# Substitutions in a minibinder against a Mycobacteriales C39 family peptidase

The target was a C39 family peptidase from Mycobacteriales.

Target sequence: MVLPYDHSIVPQETGYWCGPAATQVVLNSRGIYLAERDLARSIGTHTGGTDYVGLIERDLDRRVPQAGYVSVYMPNDPPTSAQRQRLWRDLVRGINAGWGMIMNWVAPPSNYPRGVKGSISPRYGGGTVYHYVAAMGYDDTPGARAVWIADPGFWPFGYWCGFDQVATLIPPKGYTYADAAP

Starting binder: MTLKEIKISLVNKIKNGEITAEQALKLLKKEIKESPNSAEMSKLFKFQFGSDENALGFFKPYEDEVLRQQ

Modelled complex:
């Protein structure tokens, strides 16, 4: 299951607007069309990026309070079993309600995201990457769970990534997901 | 126009059957070269795509969909 959105808008406008760009994708999926520059202003993104995912939640809570966005932090690296189980539950719940999840990733060279289900792996490089992505879908196939990632930073800008790997990309950061029905 | 706006405009021209993916890549490269922000746009292009081949891969699915509908 993948939420509908305009795939052509995914690439971020500047090197430090991955948070605003990921947020734009989530809102686009709901028929809300906002420029990255307006989102960067309201989120408080600066030339160092977006400092934490709660800033995105605050902006989403103002714009779409009915979605009930909630931020969840994953301080353990590797994540605990409970944190992984909650991440999956939160992802599926939000996507089923029609709302994408914003994830804050830390991707060292030893753990760059890889494409699964025939997806092209994104071209990460340059050391540890600190990034924001939108999780816009899931595949719940037992033993092969996957997440559809809208990735503003790197071509192909959209790919399936294995859920087990996605869970390792978030710590020690967090995610924000929609915890209410539309 | 920002690099993102140029890319979106070119995707729309492909969807309308006006240009091919290869023509879109040529036009993108031309717009980058002729922009007053050419250096910044070139850096962002290289960061996001890494190569012309990958940038073609960004446009190609839109062309393929048009051809499939014919």
């Amino acid at each position: 299951m993948v939420l509908p959105y305009d795939h052509s808008i995914v690439p971020q406008e500047t090197g430090y607007w991955c948070g605003p760009a990921a947020t734009q994708v989530v809102l686009n999926s709901r028929g809300i069309y906002l420029a990255e520059r307006d989102l960067a202003r309201s989120i408080g993104t600066h030339t160092g990026g977006t400092d934490y995912v709660g800033l995105i939640e605050r902006d989403l809570d103002r714009r779409v309070p009915q979605a009930g966005y909630v931020s969840v932090y994953m301080p353990n690296d590797p994540p605990t079993s409970a944190q992984r189980q909650r991440l999956w539950r939160d992802l599926v719940r939000g996507i089923n309600a029609g709302w994408g999840m914003i994830m804050n990733w830390v991707a060292p060279p030893s753990n760059y995201p890889r494409g699964v289900k025939g997806s092209i792996s994104p071209r990460y490089g340059g050391g540890t990457v600190y990034h924001y992505v939108a999780a816009m879908g899931y595949d719940d196939t037992p033993g092969a769970r996957a997440v559809w990632i809208a990735d503003p930073g790197f071509w192909p800008f959209g790919y399936w990534c294995g859920f087990d790997q996605v869970a390792t990309l978030i710590p020690p950061k967090g995610y924000t997901y929609a915890d209410a029905a539309p | 126009m920002t690099l993102k706006e140029i890319k979106i405009s070119l995707v729309n021209k492909i969807k309308n059957g006006e240009i091919t993916a290869e023509q879109a890549l040529k036009l993108l490269k031309k717009e980058i070269k002729e922009s007053p922000n050419s250096a910044e746009m070139s850096k962002l292009f290289k960061f996001q795509f890494g190569s012309d081949e990958n940038a073609l891969g960004f446009f190609k699915p839109y062309e393929d969909e048009v051809l499939r509908q014919q």

All structures and changes in binding were computed, and none was checked by experiment.

## 1. Lys4 to Arg

Changing binder Lys4 to Arg was predicted to be severely damaging. In the first helix, Lys4 had formed a salt bridge with target Glu36 and hydrogen bonds to Gln24 and the backbone of Ile9 and Pro11. Arg kept the charge but gave no reliable pose, suggesting that its broader tip fitted poorly.

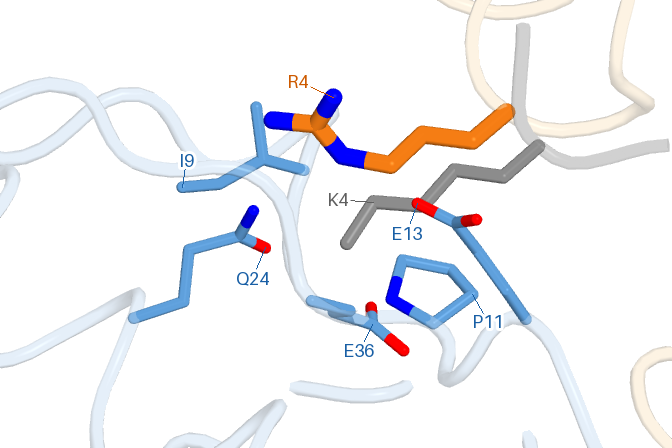
Lys4 to Arg near target Ile9, Pro11, Gln24 and Glu36, with the old side chain gray, the new one orange and target residues blue. The close-ups each come from a single predicted structure, whose polar contacts are dashed; the description keeps to bonds found in a majority of the models.

## 2. Lys46 to Pro and Phe47 to Leu

Together, Lys46 to Pro and Phe47 to Leu were expected to reduce affinity sharply. Phe47 had rested against target Gly153 and Phe154, while Lys46 had no lasting contact. The complex could not be modelled confidently. Proline may have distorted the third helix, but its effect was not isolated.

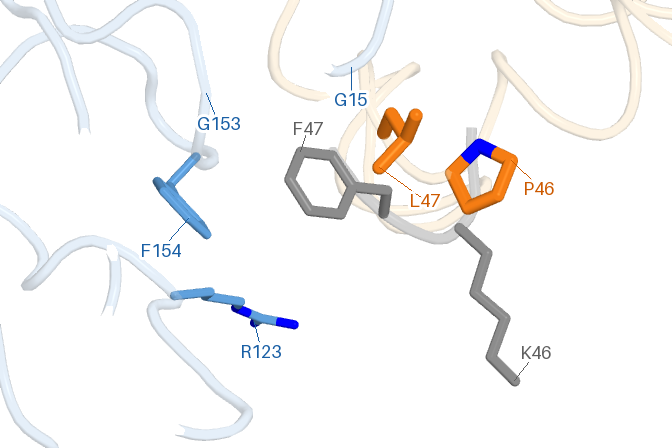
Lys46 to Pro and Phe47 to Leu, with target Gly153 and Phe154.

## 3. Phe49 to Met and Gly50 to Tyr

With Phe49 changed to Met and Gly50 to Tyr, the binder was predicted to bind more weakly. Phe49 had packed against target Trp155 and Phe157, and no dependable pose emerged. Losing that aromatic ring or crowding the following loop could have been responsible.

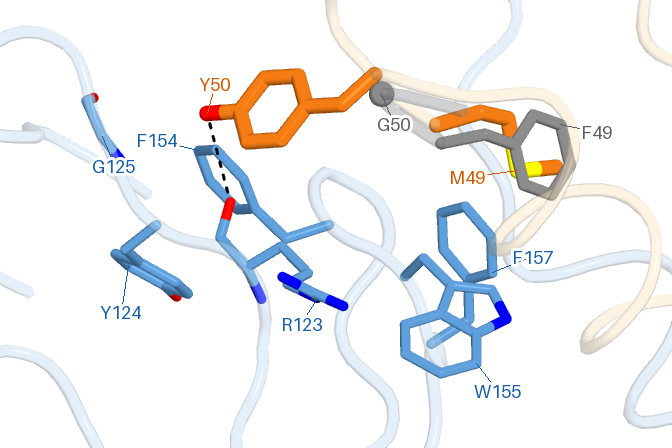
Phe49 to Met and Gly50 to Tyr, with target Arg123, Trp155 and Phe157.

## 4. Gly50 to Gln

Gly50 to Gln alone was predicted to be tolerated, with no clear change. Glutamine reached target Arg123, packing against it and hydrogen bonding to its backbone, where glycine had made no steady contact. An exposed hydrogen bond may gain little over bonding to water. The parent sequence was retained.

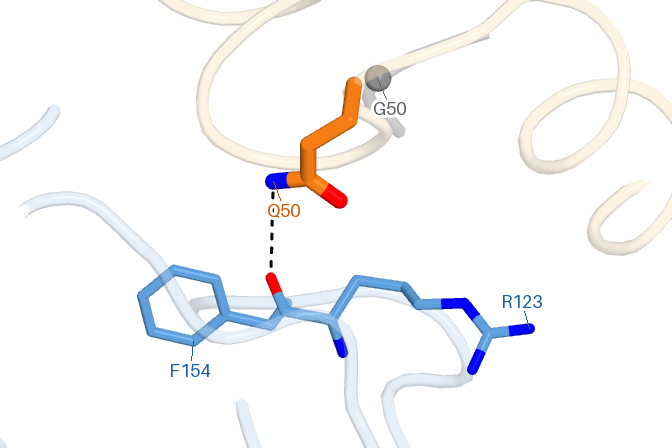
Gly50 to Gln beside target Arg123 and Phe154.

## 5. Lys4 to Tyr and Phe58 to Leu

Combining Lys4 to Tyr with Phe58 to Leu was predicted to destabilize the complex greatly, and left the pose uncertain. Tyrosine could not supply the salt bridge to target Glu36, and leucine removed a ring that had lain against target Pro11 and Phe157. Either loss could have mattered.

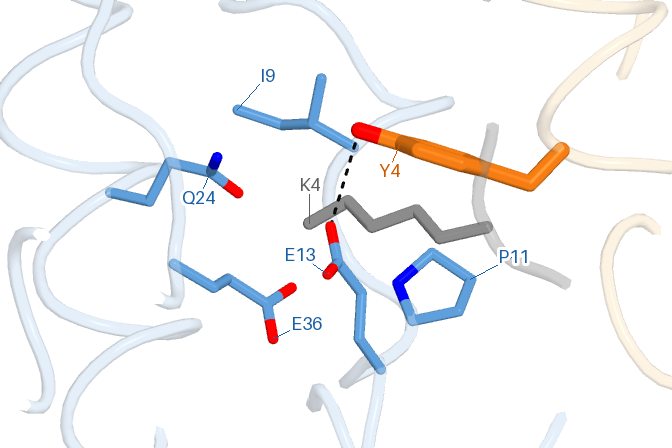
Lys4 to Tyr among target Ile9, Pro11, Glu13, Gln24 and Glu36.

## 6. Thr2 to Asn and Gly50 to Met

Thr2 to Asn with Gly50 to Met was expected to reduce affinity. Thr2, just before the first helix, had packed on target Glu13 and hydrogen bonded to it, while Gly50 had no stable partner. Without a trustworthy pose, the cause remained unclear.

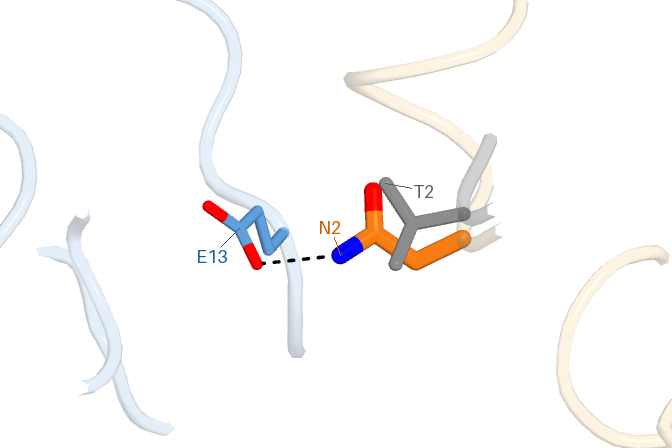
Thr2 to Asn beside target Glu13.

## 7. Phe47 to Met

Replacing Phe47 with Met was expected to enhance affinity substantially. The ring had packed on target Gly153 and Phe154, whereas methionine only grazed them, along with Gln12 and Gly15. These lighter contacts did not explain the gain, though a flexible side chain may have let the helix settle more comfortably. This design became the parent sequence.

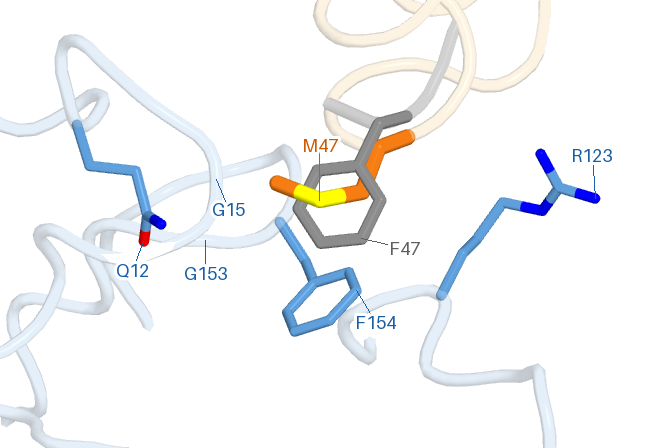
Phe47 to Met near target Gln12, Gly15, Gly153 and Phe154.

## 8. Lys7 to Leu and Ser38 to Gly

Adding Lys7 to Leu and Ser38 to Gly was predicted to be advantageous. Leu7 packed against target Pro11, which lysine had only brushed, while position 38 made no steady contact either way. Binder Gln48 also gained a hydrogen bond to the target's Pro152 backbone, and binder Tyr62 packed on target Ser8. Nonpolar contact with the proline plausibly helped, although the substitutions were not tested separately. Both were carried forward.

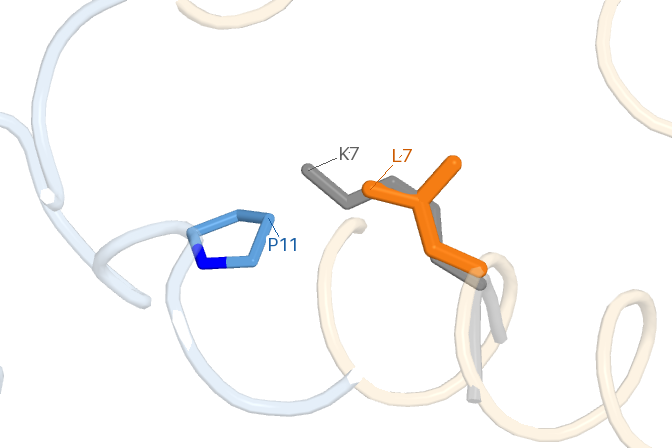
Lys7 to Leu beside target Pro11.

## 9. Lys4 to His and Phe58 to Met

The design carrying Lys4 to His and Phe58 to Met was predicted to bind more weakly than the updated parent sequence. Histidine, shorter and mostly neutral, kept the hydrogen bond to the target's Pro11 backbone but lost those to Ile9 and Gln24, as well as the Glu36 salt bridge. Met58 still met target Pro11, but no longer Trp155 or Phe157. Both losses probably contributed.

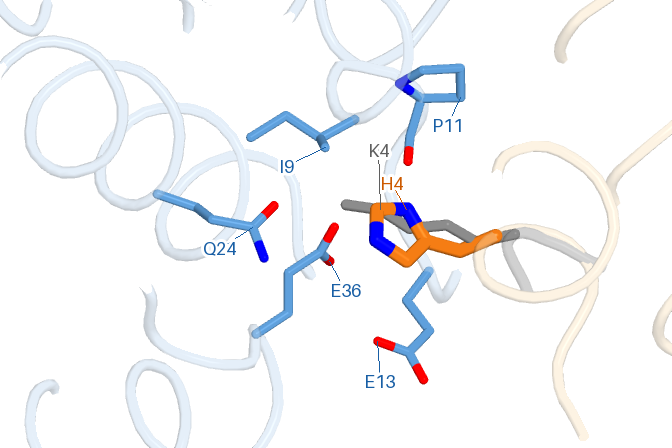
Lys4 to His among target Ile9, Pro11, Glu13, Gln24 and Glu36.

## 10. Asn54 to Trp

Asn54 to Trp, in the fourth helix, was predicted to be highly damaging. Tryptophan still packed on target Trp155 and also reached Arg123, but the backbone hydrogen bond from position 54 to Trp155 disappeared. The bulky ring may have pushed the backbone out of alignment.

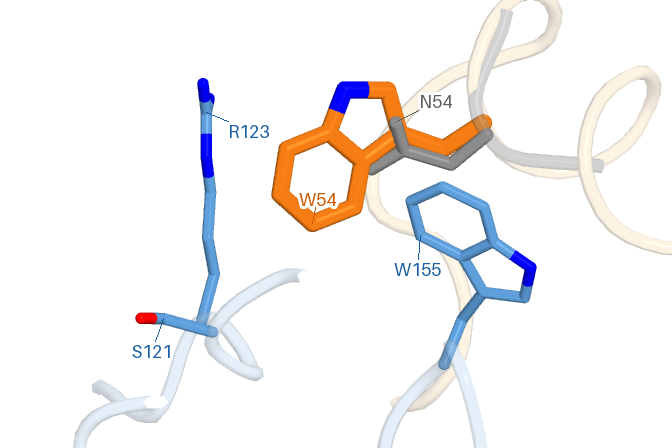
Asn54 to Trp near target Ser121, Arg123 and Trp155.

## 11. Lys4 to Glu

A large loss of affinity was expected for Lys4 to Glu, which yielded no credible pose. Negative charge would probably be repelled by target Glu36 and nearby Glu13, and a carboxylate could not replace lysine's role as a hydrogen bond donor.

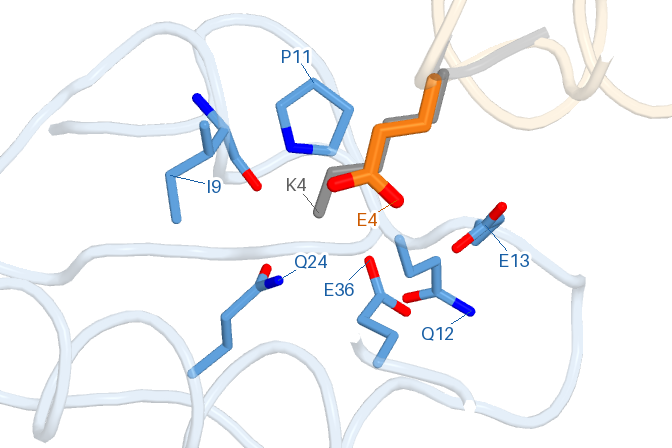
Lys4 to Glu, overlaid on the earlier design's pose, with target Glu13, Gln24 and Glu36.

## 12. Thr2 to Lys and Phe58 to Val

Thr2 to Lys plus Phe58 to Val was predicted to destabilize the complex markedly. Lys2 packed on target Glu13 but lost the hydrogen bond and formed no salt bridge. Val58 retained target Phe157 while losing Pro11 and Trp155, and binder Leu7 and Tyr62 lost their packing too. Valine was probably too small to span this patch, though the blame could not be divided.

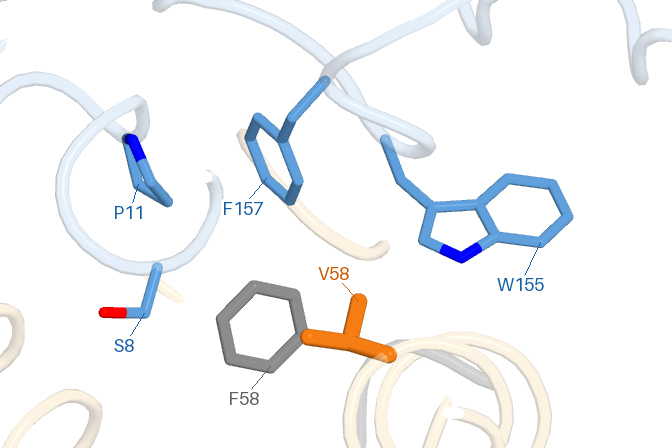
Phe58 to Val with target Ser8, Pro11, Trp155 and Phe157.

## 13. Gln48 to Met and Gly57 to Glu

Gln48 to Met alongside Gly57 to Glu was predicted to leave affinity about the same, so neither was kept. Met48 gave up hydrogen bonds to the target backbone at Gln12 and Pro152, but added packing on Pro11 and Gly153 and kept the main-chain bond to Trp155. Glu57 leaned on target Trp155, which glycine had scarcely reached. New packing may have offset the polar losses.

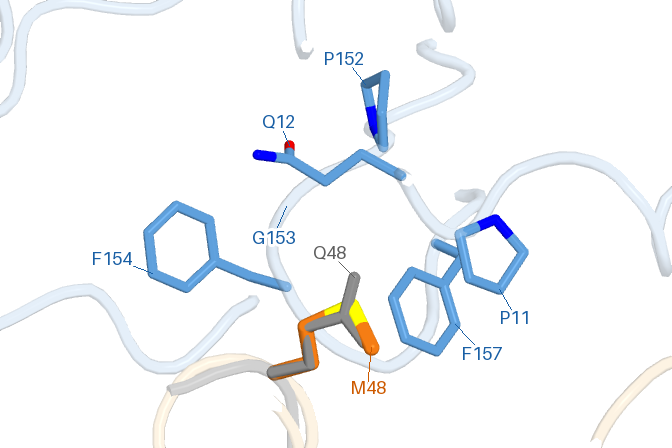
Gln48 to Met among target Pro11, Gln12, Pro152, Gly153 and Phe157.

## 14. Gln48 to Thr and Tyr62 to Trp

The pairing of Gln48 to Thr with Tyr62 to Trp was predicted to be neutral, and the parent sequence stayed. Thr48 also lost glutamine's side-chain hydrogen bonds, while packing on target Gly153 and Phe157 and preserving the main-chain bond to Trp155. Trp62 lost the hydrogen bond to the target's Ser8 backbone but lay against His7 and Ser8. Position 48 appeared adaptable with its backbone in place.

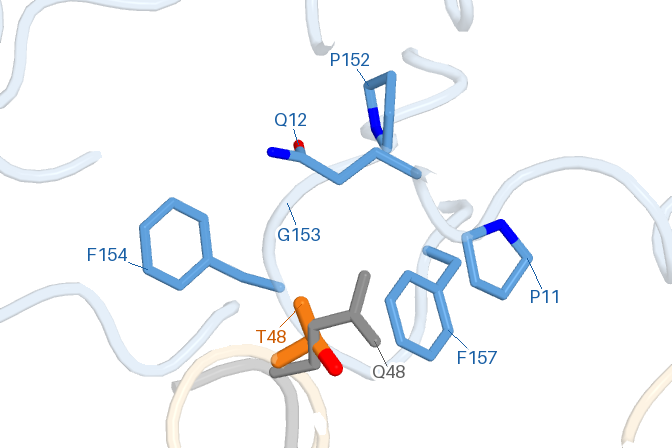
Gln48 to Thr among target Gln12, Pro152, Gly153 and Phe157.

## 15. Ile8 to Pro and Gly57 to Ile

With Ile8 changed to Pro and Gly57 to Ile, the binder was predicted to bind far more weakly and could not be placed reliably. Ile8 had packed on target Ile9. Proline may have disrupted the helix carrying Lys4, or isoleucine may have crowded target Trp155.

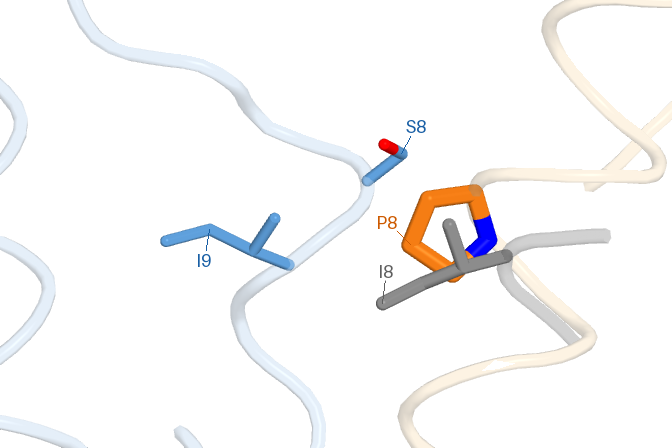
Ile8 to Pro beside target Ser8 and Ile9.

## 16. Ile8 to Val and Val11 to Lys

Ile8 to Val together with Val11 to Lys was expected to reduce affinity. Lys11 kept the packing on target Ser8, adding a hydrogen bond to it and a salt bridge with target Asp6. However, the shorter Val8 hardly reached target Ile9, binder Thr2 left target Glu13, and binder Phe58 traded target Pro11 for Ser8. The new polar contacts apparently failed to compensate.

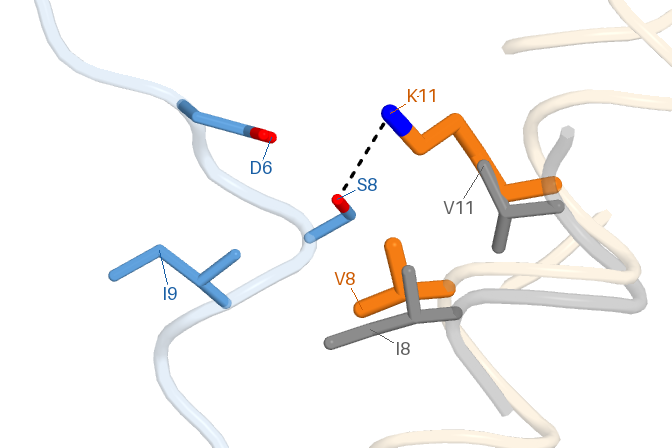
Ile8 to Val and Val11 to Lys, with target Asp6, Ser8 and Ile9.

## What the predictions favored

The best design was design 8, combining Phe47 to Met, Lys7 to Leu and Ser38 to Gly. It had a confidently modelled interface and was predicted to bind far more tightly than the starting binder.

Final binder: MTLKEILISLVNKIKNGEITAEQALKLLKKEIKESPNGAEMSKLFKMQFGSDENALGFFKPYEDEVLRQQ

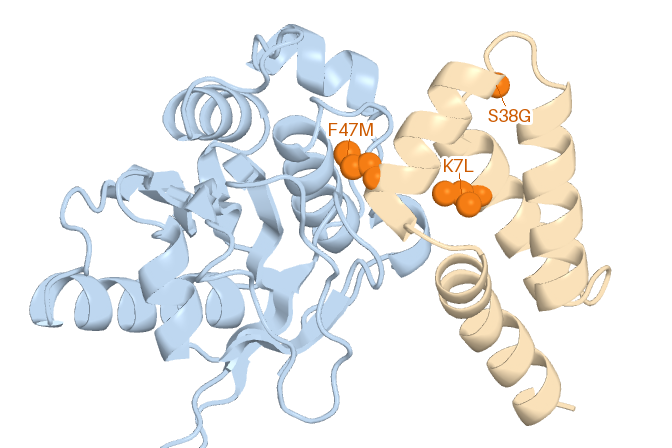
The final complex, with the target pale blue, the binder pale orange and side chains differing from the start as orange spheres.

The predictions favored lysine at binder position 4, its slender, charged tip reaching target Gln24, Glu36 and nearby backbone. They preferred flexible methionine to phenylalanine at position 47, against target Gly153. With less certainty, since these positions changed only in pairs, they supported Thr2 at target Glu13, nonpolar Leu7 and Ile8 on target Pro11 and Ile9, and aromatic Phe49 and Phe58 against target Trp155 and Phe157.

Binder positions 48 and 54 held backbone hydrogen bonds to target Trp155 that appeared worth preserving. There was room for Met or Thr at 48, Gln at 50 and Trp at 62. The predictions argued against replacing Lys4, placing a bulky ring at 54 and, on paired evidence, removing the ring at 58 or putting proline inside the contacting helices.